Target, prefoldin subunit beta: MDSETNKQIEEMQVLEHHLQTLLNQKQVVQIELNEIENALSELKNSDDEVYKFLSGIMIRSDKKTLNKELGERKKIAEMKIYSIEKQEKLIEGKSAELKKEINESVSKNKK

Starting nanobody, numbered sequentially along its chain: DVQLQASGGGSVQAGGSLRLSCVASQNISSFLEIGWYRQVPGSQRERVALILLGFTRYAGSVEGRFTISRDNAKNSIYLQMNNLKPEDSAVYYCRAESVDSYWGQGTQVTVSS

All structures and binding outcomes described here were computed rather than measured.

## Variant 1: Phe55→Tyr

Phe55, in the binder's CDR2, rested against target Glu11 and Val14. Changing it to tyrosine left computed binding about level. The ring kept both partners, and its hydroxyl apparently added little in this setting. The starting design remained the parent.

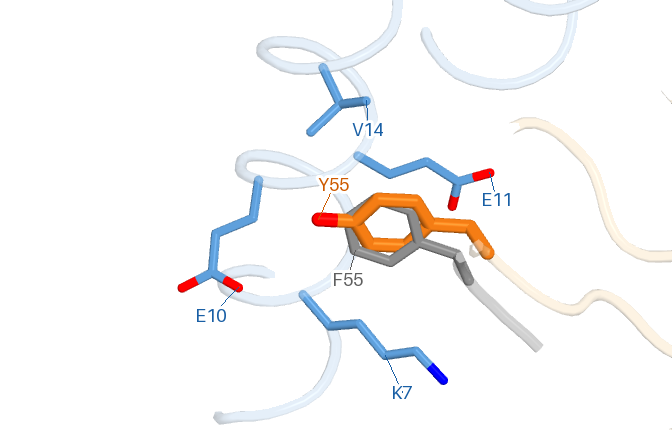
Phe55→Tyr, with the old side chain gray, the new one orange, and target Lys7, Glu10, Glu11 and Val14 blue. The close-ups each come from a single predicted structure, whose polar contacts are dashed; the text goes by what most predictions agree on, which may be fewer bonds.

## Variant 2: Leu53→Met, Phe55→Leu, Arg57→Ile

In CDR2, Leu53 had touched target His18, Phe55 had met target Glu11 and Val14, and Arg57 had formed salt bridges with target Glu11 and Glu101. The three changes were expected to reduce affinity. No reliable binding pose emerged. Loss of the salt bridges was a plausible cause, though the combination could not isolate it.

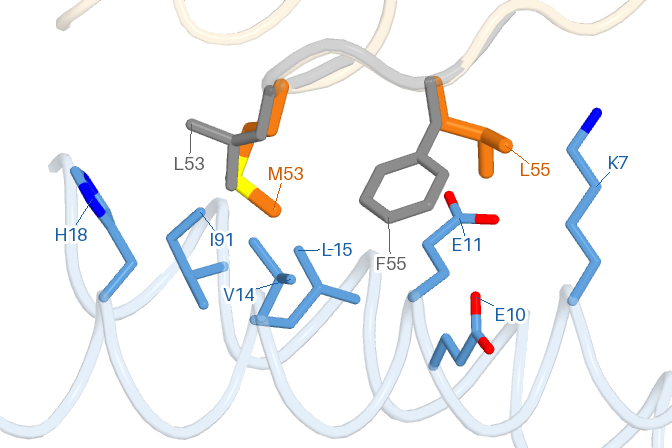
Leu53→Met and Phe55→Leu laid onto the parent's pose, near target Glu11, Val14 and His18.

## Variant 3: Leu32→Val

Leu32 of CDR1 lay among target His18, Gln87, Leu90 and Ile91. Shortening it to valine made little difference to predicted affinity. The variant could not be placed with confidence, so its contacts offered no explanation, and leucine stayed.

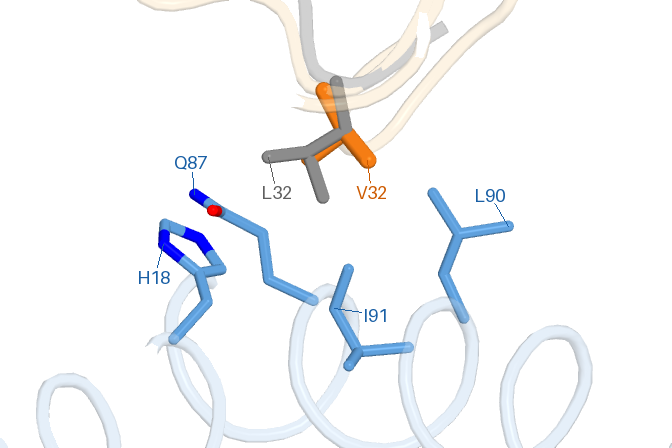
Leu32→Val with target His18, Gln87, Leu90 and Ile91.

## Variant 4: Leu52→Phe

Leu52 of CDR2 touched target Leu15 and Lys94. With phenylalanine in its place, computed binding went up. The ring kept both contacts and also reached target Leu90 and Ile91, probably covering this hydrophobic helical surface more fully. Binder Leu53 gained contact with target Ile91, and binder Val99 with target Tyr82. This variant became the parent.

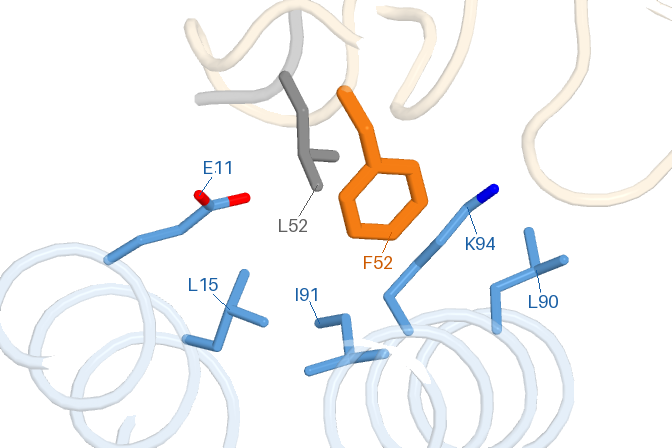
Leu52→Phe among target Glu11, Leu15, Leu90, Ile91 and Lys94.

## Variant 5: Leu32→His, Arg57→Ala, Val99→Glu

In the new parent, Leu32 touched target Gln87, Leu90 and Ile91, while Arg57 paired with target Glu11 and Glu101. Val99 of CDR3 lay against target Tyr82, Ser83 and Lys86, with a backbone hydrogen bond to that lysine. The triple variant was less likely to bind, by the model.

It adopted a different pose: His32 touched and hydrogen-bonded to target Gln25, Ala57 met target Ile76, and Glu99 had no steady partner. Removing two hydrophobic side chains and a positive charge together probably undermined the original arrangement.

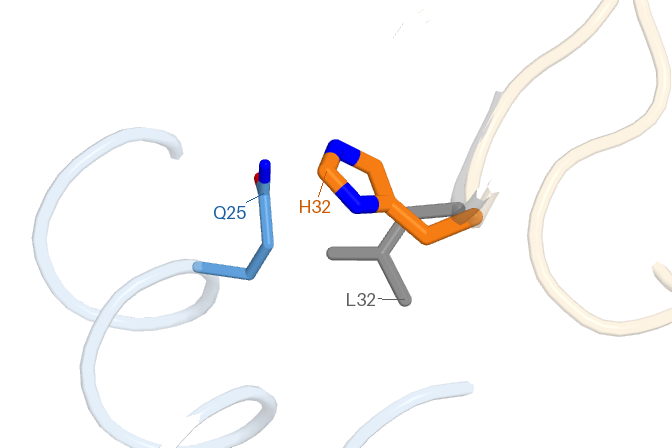
Leu32→His beside target Gln25, with the parent laid onto the new pose.

## Variant 6: Leu53→Met

Binder Leu53 contacted target His18 and Ile91. Methionine there was expected to leave affinity essentially unchanged. It kept both partners and added target Leu15, a gain perhaps offset by the cost of ordering a more flexible chain. Leucine was retained.

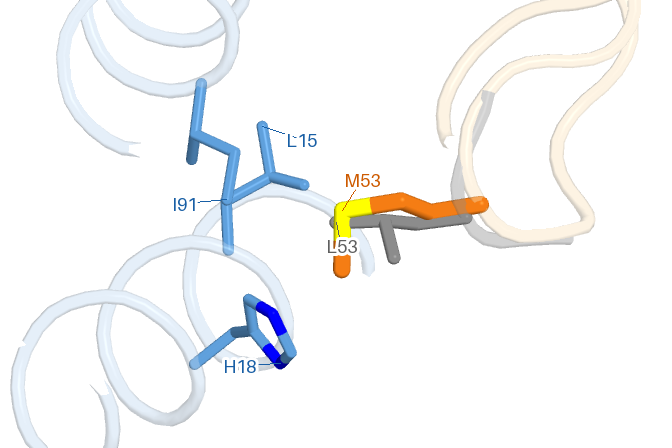
Leu53→Met with target Leu15, His18 and Ile91.

## Variant 7: Phe52→Trp, Leu53→Phe, Phe55→Leu

Within CDR2, Phe52 covered target Leu15, Leu90, Ile91 and Lys94, Leu53 met target His18 and Ile91, and Phe55 met target Glu11 and Val14. Computed binding fell sharply when all three were changed, and the pose became uncertain. Enlarging two neighbors may have crowded the interface, although losing the ring at position 55 could also have mattered.

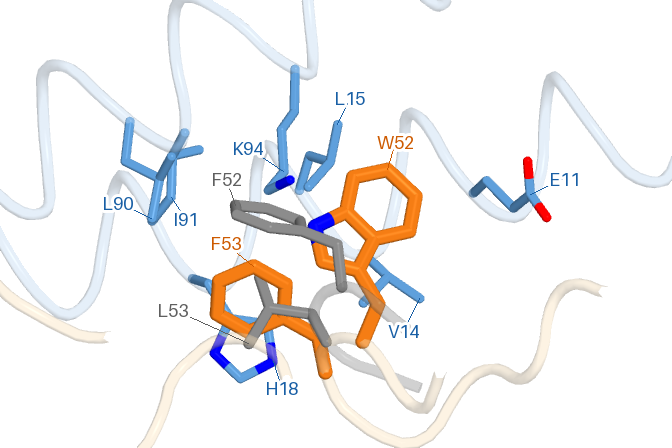
Phe52→Trp and Leu53→Phe near target Leu15, His18, Leu90, Ile91 and Lys94.

## Variant 8: Arg57→His

Binder Arg57 bridged target Glu11 and Glu101. Replacing it with histidine was expected to reduce affinity. His57 found no lasting contact and the pose shifted, parting binder Leu53 from target Ile91 and binder Val99 from target Tyr82. Histidine, shorter and mostly uncharged at neutral pH, presumably could not hold the two carboxylates.

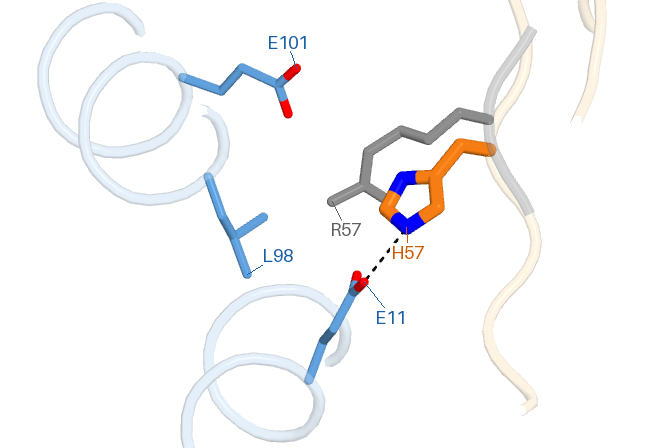
Arg57→His with target Glu11, Leu98 and Glu101.

## Variant 9: Phe52→Gln

The ring of binder Phe52 spanned target Leu15, Leu90, Ile91 and Lys94. Glutamine made the design far less likely to bind, by the model. No dependable pose was found, but a polar amide was probably a poor partner for this largely hydrocarbon surface.

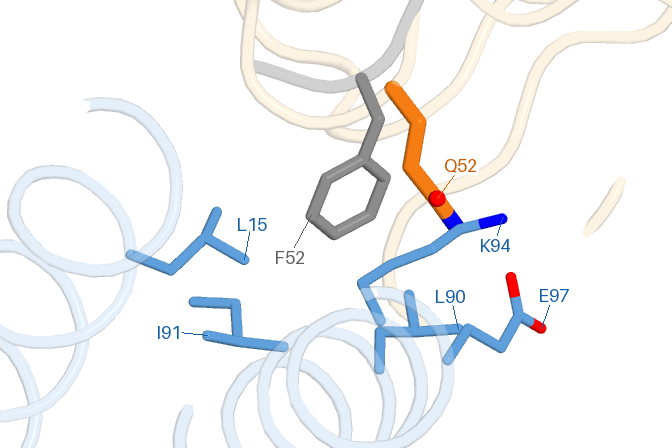
Phe52→Gln laid onto the parent's pose, among target Leu15, Leu90, Ile91 and Lys94.

## Variant 10: Ser98→Val

Ser98 of CDR3 only grazed target Lys86, Gln87 and Leu90. With valine, computed binding dropped steeply and no pose could be trusted. Such light contacts did not explain the loss; a branched side chain may have disturbed the loop's shape.

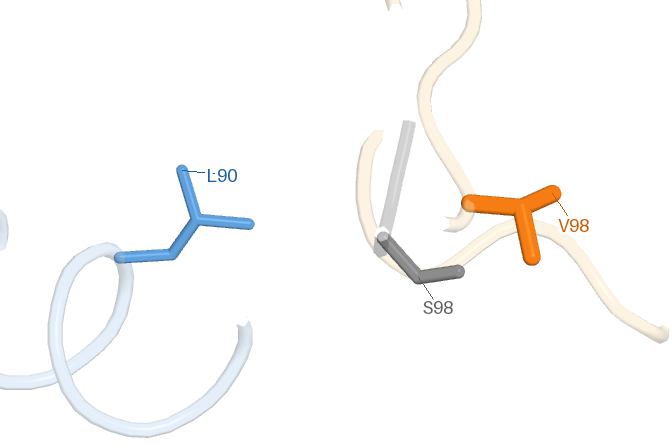
Ser98→Val beside target Leu90.

## Variant 11: Phe55→Arg

Binder Phe55 leaned on target Glu11 and Val14. Arginine at this position was expected to reduce affinity greatly, and the model settled on no clear pose. Despite the nearby glutamate, a flexible positive side chain was apparently no substitute for the packing of an aromatic ring.

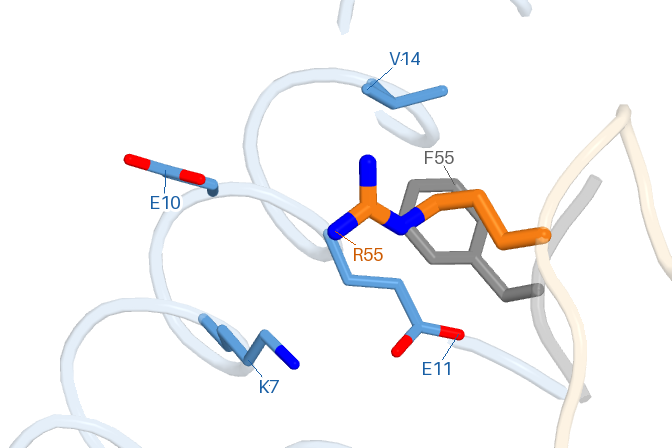
Phe55→Arg with target Lys7, Glu10, Glu11 and Val14.

## Variant 12: Leu32→Phe

Binder Leu32 sat against target Gln87, Leu90 and Ile91. Enlarging it to phenylalanine sent computed binding far down and left the pose unresolved. The same exchange had helped at position 52, which suggested that position 32 had less room for a ring.

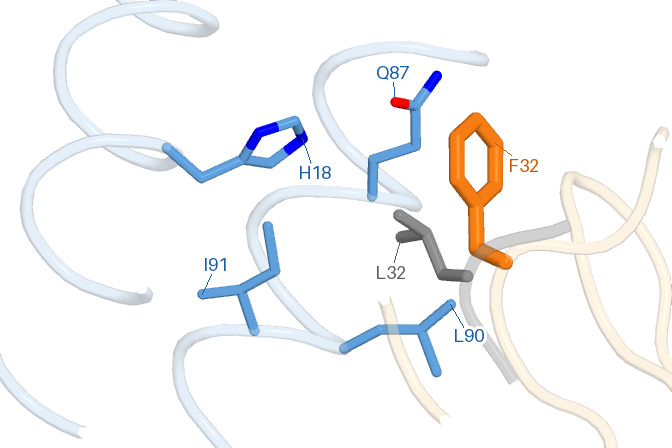
Leu32→Phe with target His18, Gln87, Leu90 and Ile91.

## Variant 13: Ile34→Thr, Thr56→Pro, Val99→Pro

Ile34 of CDR1 and Thr56 of CDR2 had no steady target partners, whereas binder Val99 touched target Tyr82, Ser83 and Lys86. By the model, this combination was much less likely to bind, and it yielded no reliable pose. The prolines may have distorted their loops, or Thr34 may have loosened the binder's internal packing.

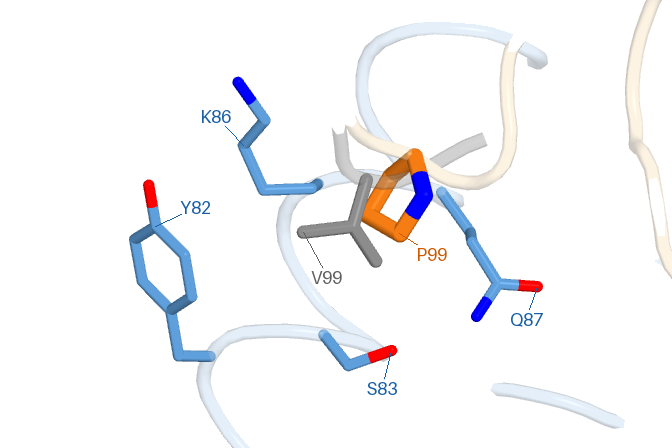
Val99→Pro laid onto the parent's pose, near target Tyr82, Ser83, Lys86 and Gln87.

## Variant 14: Phe52→Ala, Ser98→Thr, Val99→Pro

Binder Phe52 covered the patch around target Leu15 and Ile91. In CDR3, Ser98 brushed target Lys86, Gln87 and Leu90, and Val99 met target Tyr82, Ser83 and Lys86. Computed binding went down with these changes, and the pose was uncertain. Removing the ring probably cost hydrophobic contact, but its share could not be separated from that of the CDR3 changes.

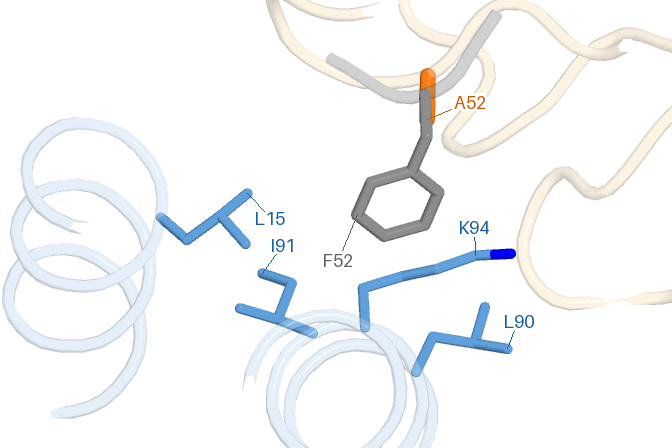
Phe52→Ala laid onto the parent's pose, among target Leu15, Leu90, Ile91 and Lys94.

## Variant 15: Arg57→Ile

Binder Arg57, the salt-bridge partner of target Glu11 and Glu101, was changed to isoleucine on its own. A large loss of affinity was predicted, with no convincing pose. Together with the histidine result, this suggested a need for a long, positively charged side chain.

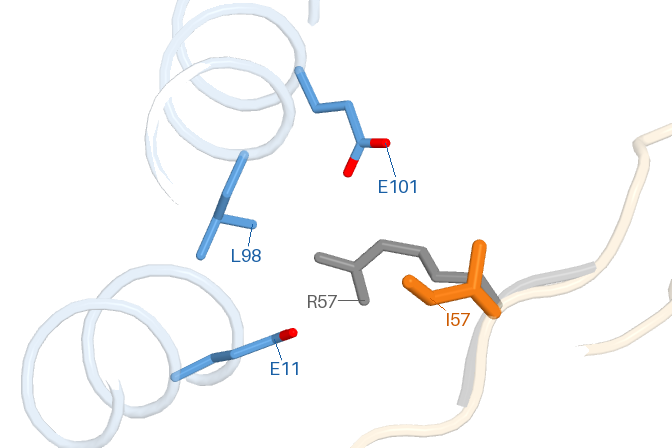
Arg57→Ile laid onto the parent's pose, with target Glu11, Leu98 and Glu101.

## Variant 16: Phe55→Tyr

Binder Phe55 still touched target Glu11 and Val14, now in a parent carrying Phe52. Tyrosine was expected to enhance affinity. On the target it kept Glu11 and exchanged Val14 for Leu15 and Lys94, while binder Val99 lost contact with target Tyr82.

Because the same change had been neutral alongside Leu52, Phe52 probably allowed the tyrosine to settle differently. This variant became the parent.

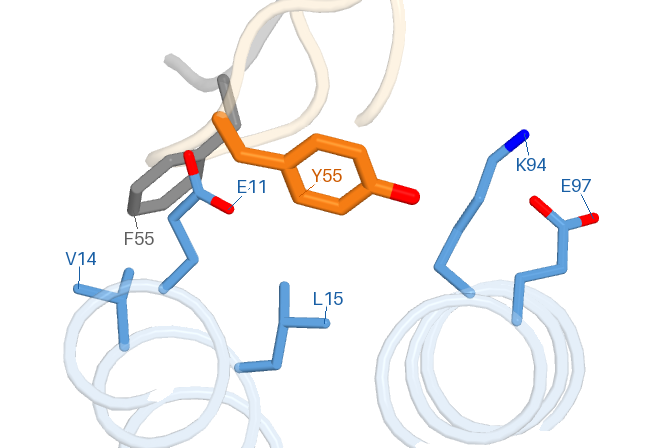
Phe55→Tyr with target Glu11, Val14, Leu15, Lys94 and Glu97.

## Variant 17: Leu50→Tyr, Val99→Ala, Ser101→Pro

Leu50 of CDR2 scarcely reached target Lys94. In CDR3, Val99 touched target Ser83 and Lys86, and Ser101 had no stable target contact. The three changes together raised computed binding.

Tyr50 now lay against target Lys94, which binder Tyr55 released. Ala99 kept both of valine's partners, Pro101 made no steady contact, and binder Ser98 settled against target Gln87. A ring along the lysine's hydrocarbon chain or a stiffer CDR3 might have helped, but no change was tested alone. All three passed into the new parent.

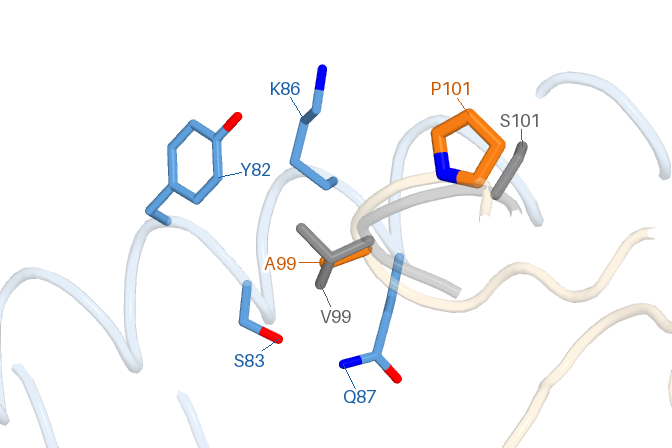
Val99→Ala and Ser101→Pro with target Tyr82, Ser83, Lys86 and Gln87.

## Variant 18: Tyr55→Asp

Binder Tyr55 rested on target Glu11 and Leu15. The model rated the aspartate variant far less likely to bind and could not place it reliably. The change removed the aromatic surface and probably brought a repelling negative charge near target Glu11.

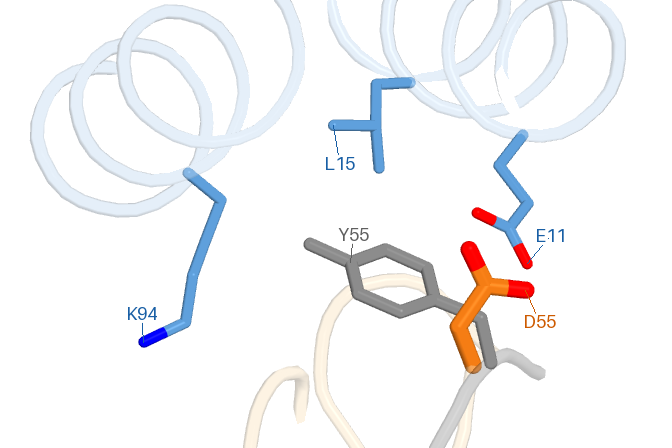
Tyr55→Asp laid onto the parent's pose, near target Glu11, Leu15 and Lys94.

## Variant 19: Glu33→Gly

Glu33 of CDR1 formed a salt bridge with target Lys94. Glycine was expected to reduce affinity severely, and no well-defined pose remained. Loss of the charge pair was the likely reason, perhaps compounded by a more flexible loop.

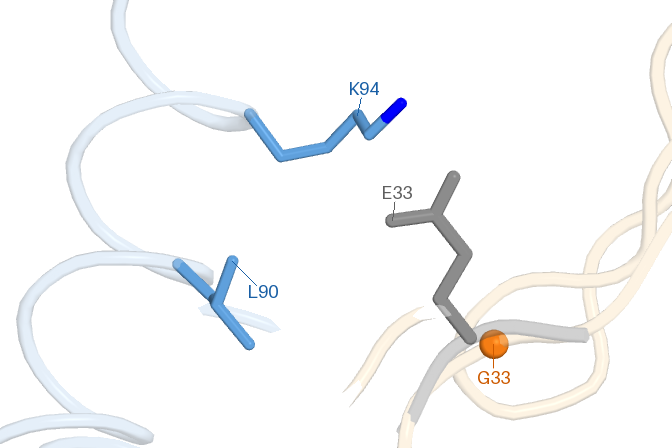
Glu33→Gly with target Leu90 and Lys94.

## The final design

Variant 17 was the best overall, carrying Leu50→Tyr, Leu52→Phe, Phe55→Tyr, Val99→Ala and Ser101→Pro. Its computed binding was far above that of the starting design, and its interface was predicted with moderate confidence.

Final sequence: DVQLQASGGGSVQAGGSLRLSCVASQNISSFLEIGWYRQVPGSQRERVAYIFLGYTRYAGSVEGRFTISRDNAKNSIYLQMNNLKPEDSAVYYCRAESADPYWGQGTQVTVSS

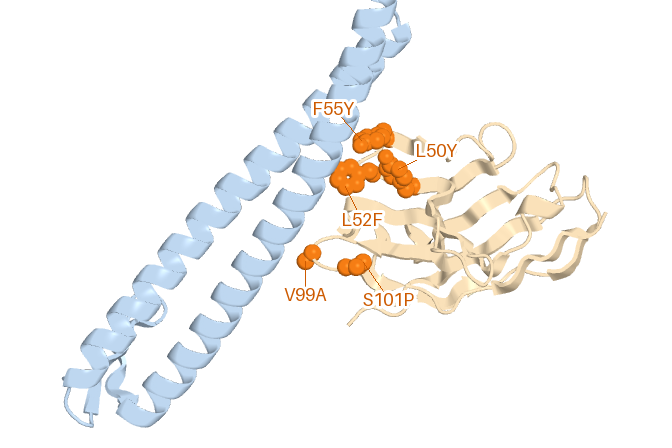
The final complex, with the target pale blue, the binder pale orange, and side chains that differ from the start as orange spheres.

## What the predictions favored

The predictions favored an aromatic CDR2 supported by salt bridges. Binder Phe52 covered target Leu15, Leu90, Ile91 and Lys94, and with it in place, tyrosine was preferred at position 55, beside target Glu11 and Leu15. Binder Glu33 supplied a negative charge for target Lys94, and binder Arg57 a long positive side chain for target Glu11 and Glu101.

Around these, the binder did well with leucine or valine at position 32, leucine or methionine at 53, and a small serine at 98. Tyr50, Ala99 and Pro101 were supported only as a set.

The single changes to avoid, by the model, were glutamine at binder position 52, a charge of either sign at 55, added bulk at 32 or 98, and removal of the charge at 33 or 57.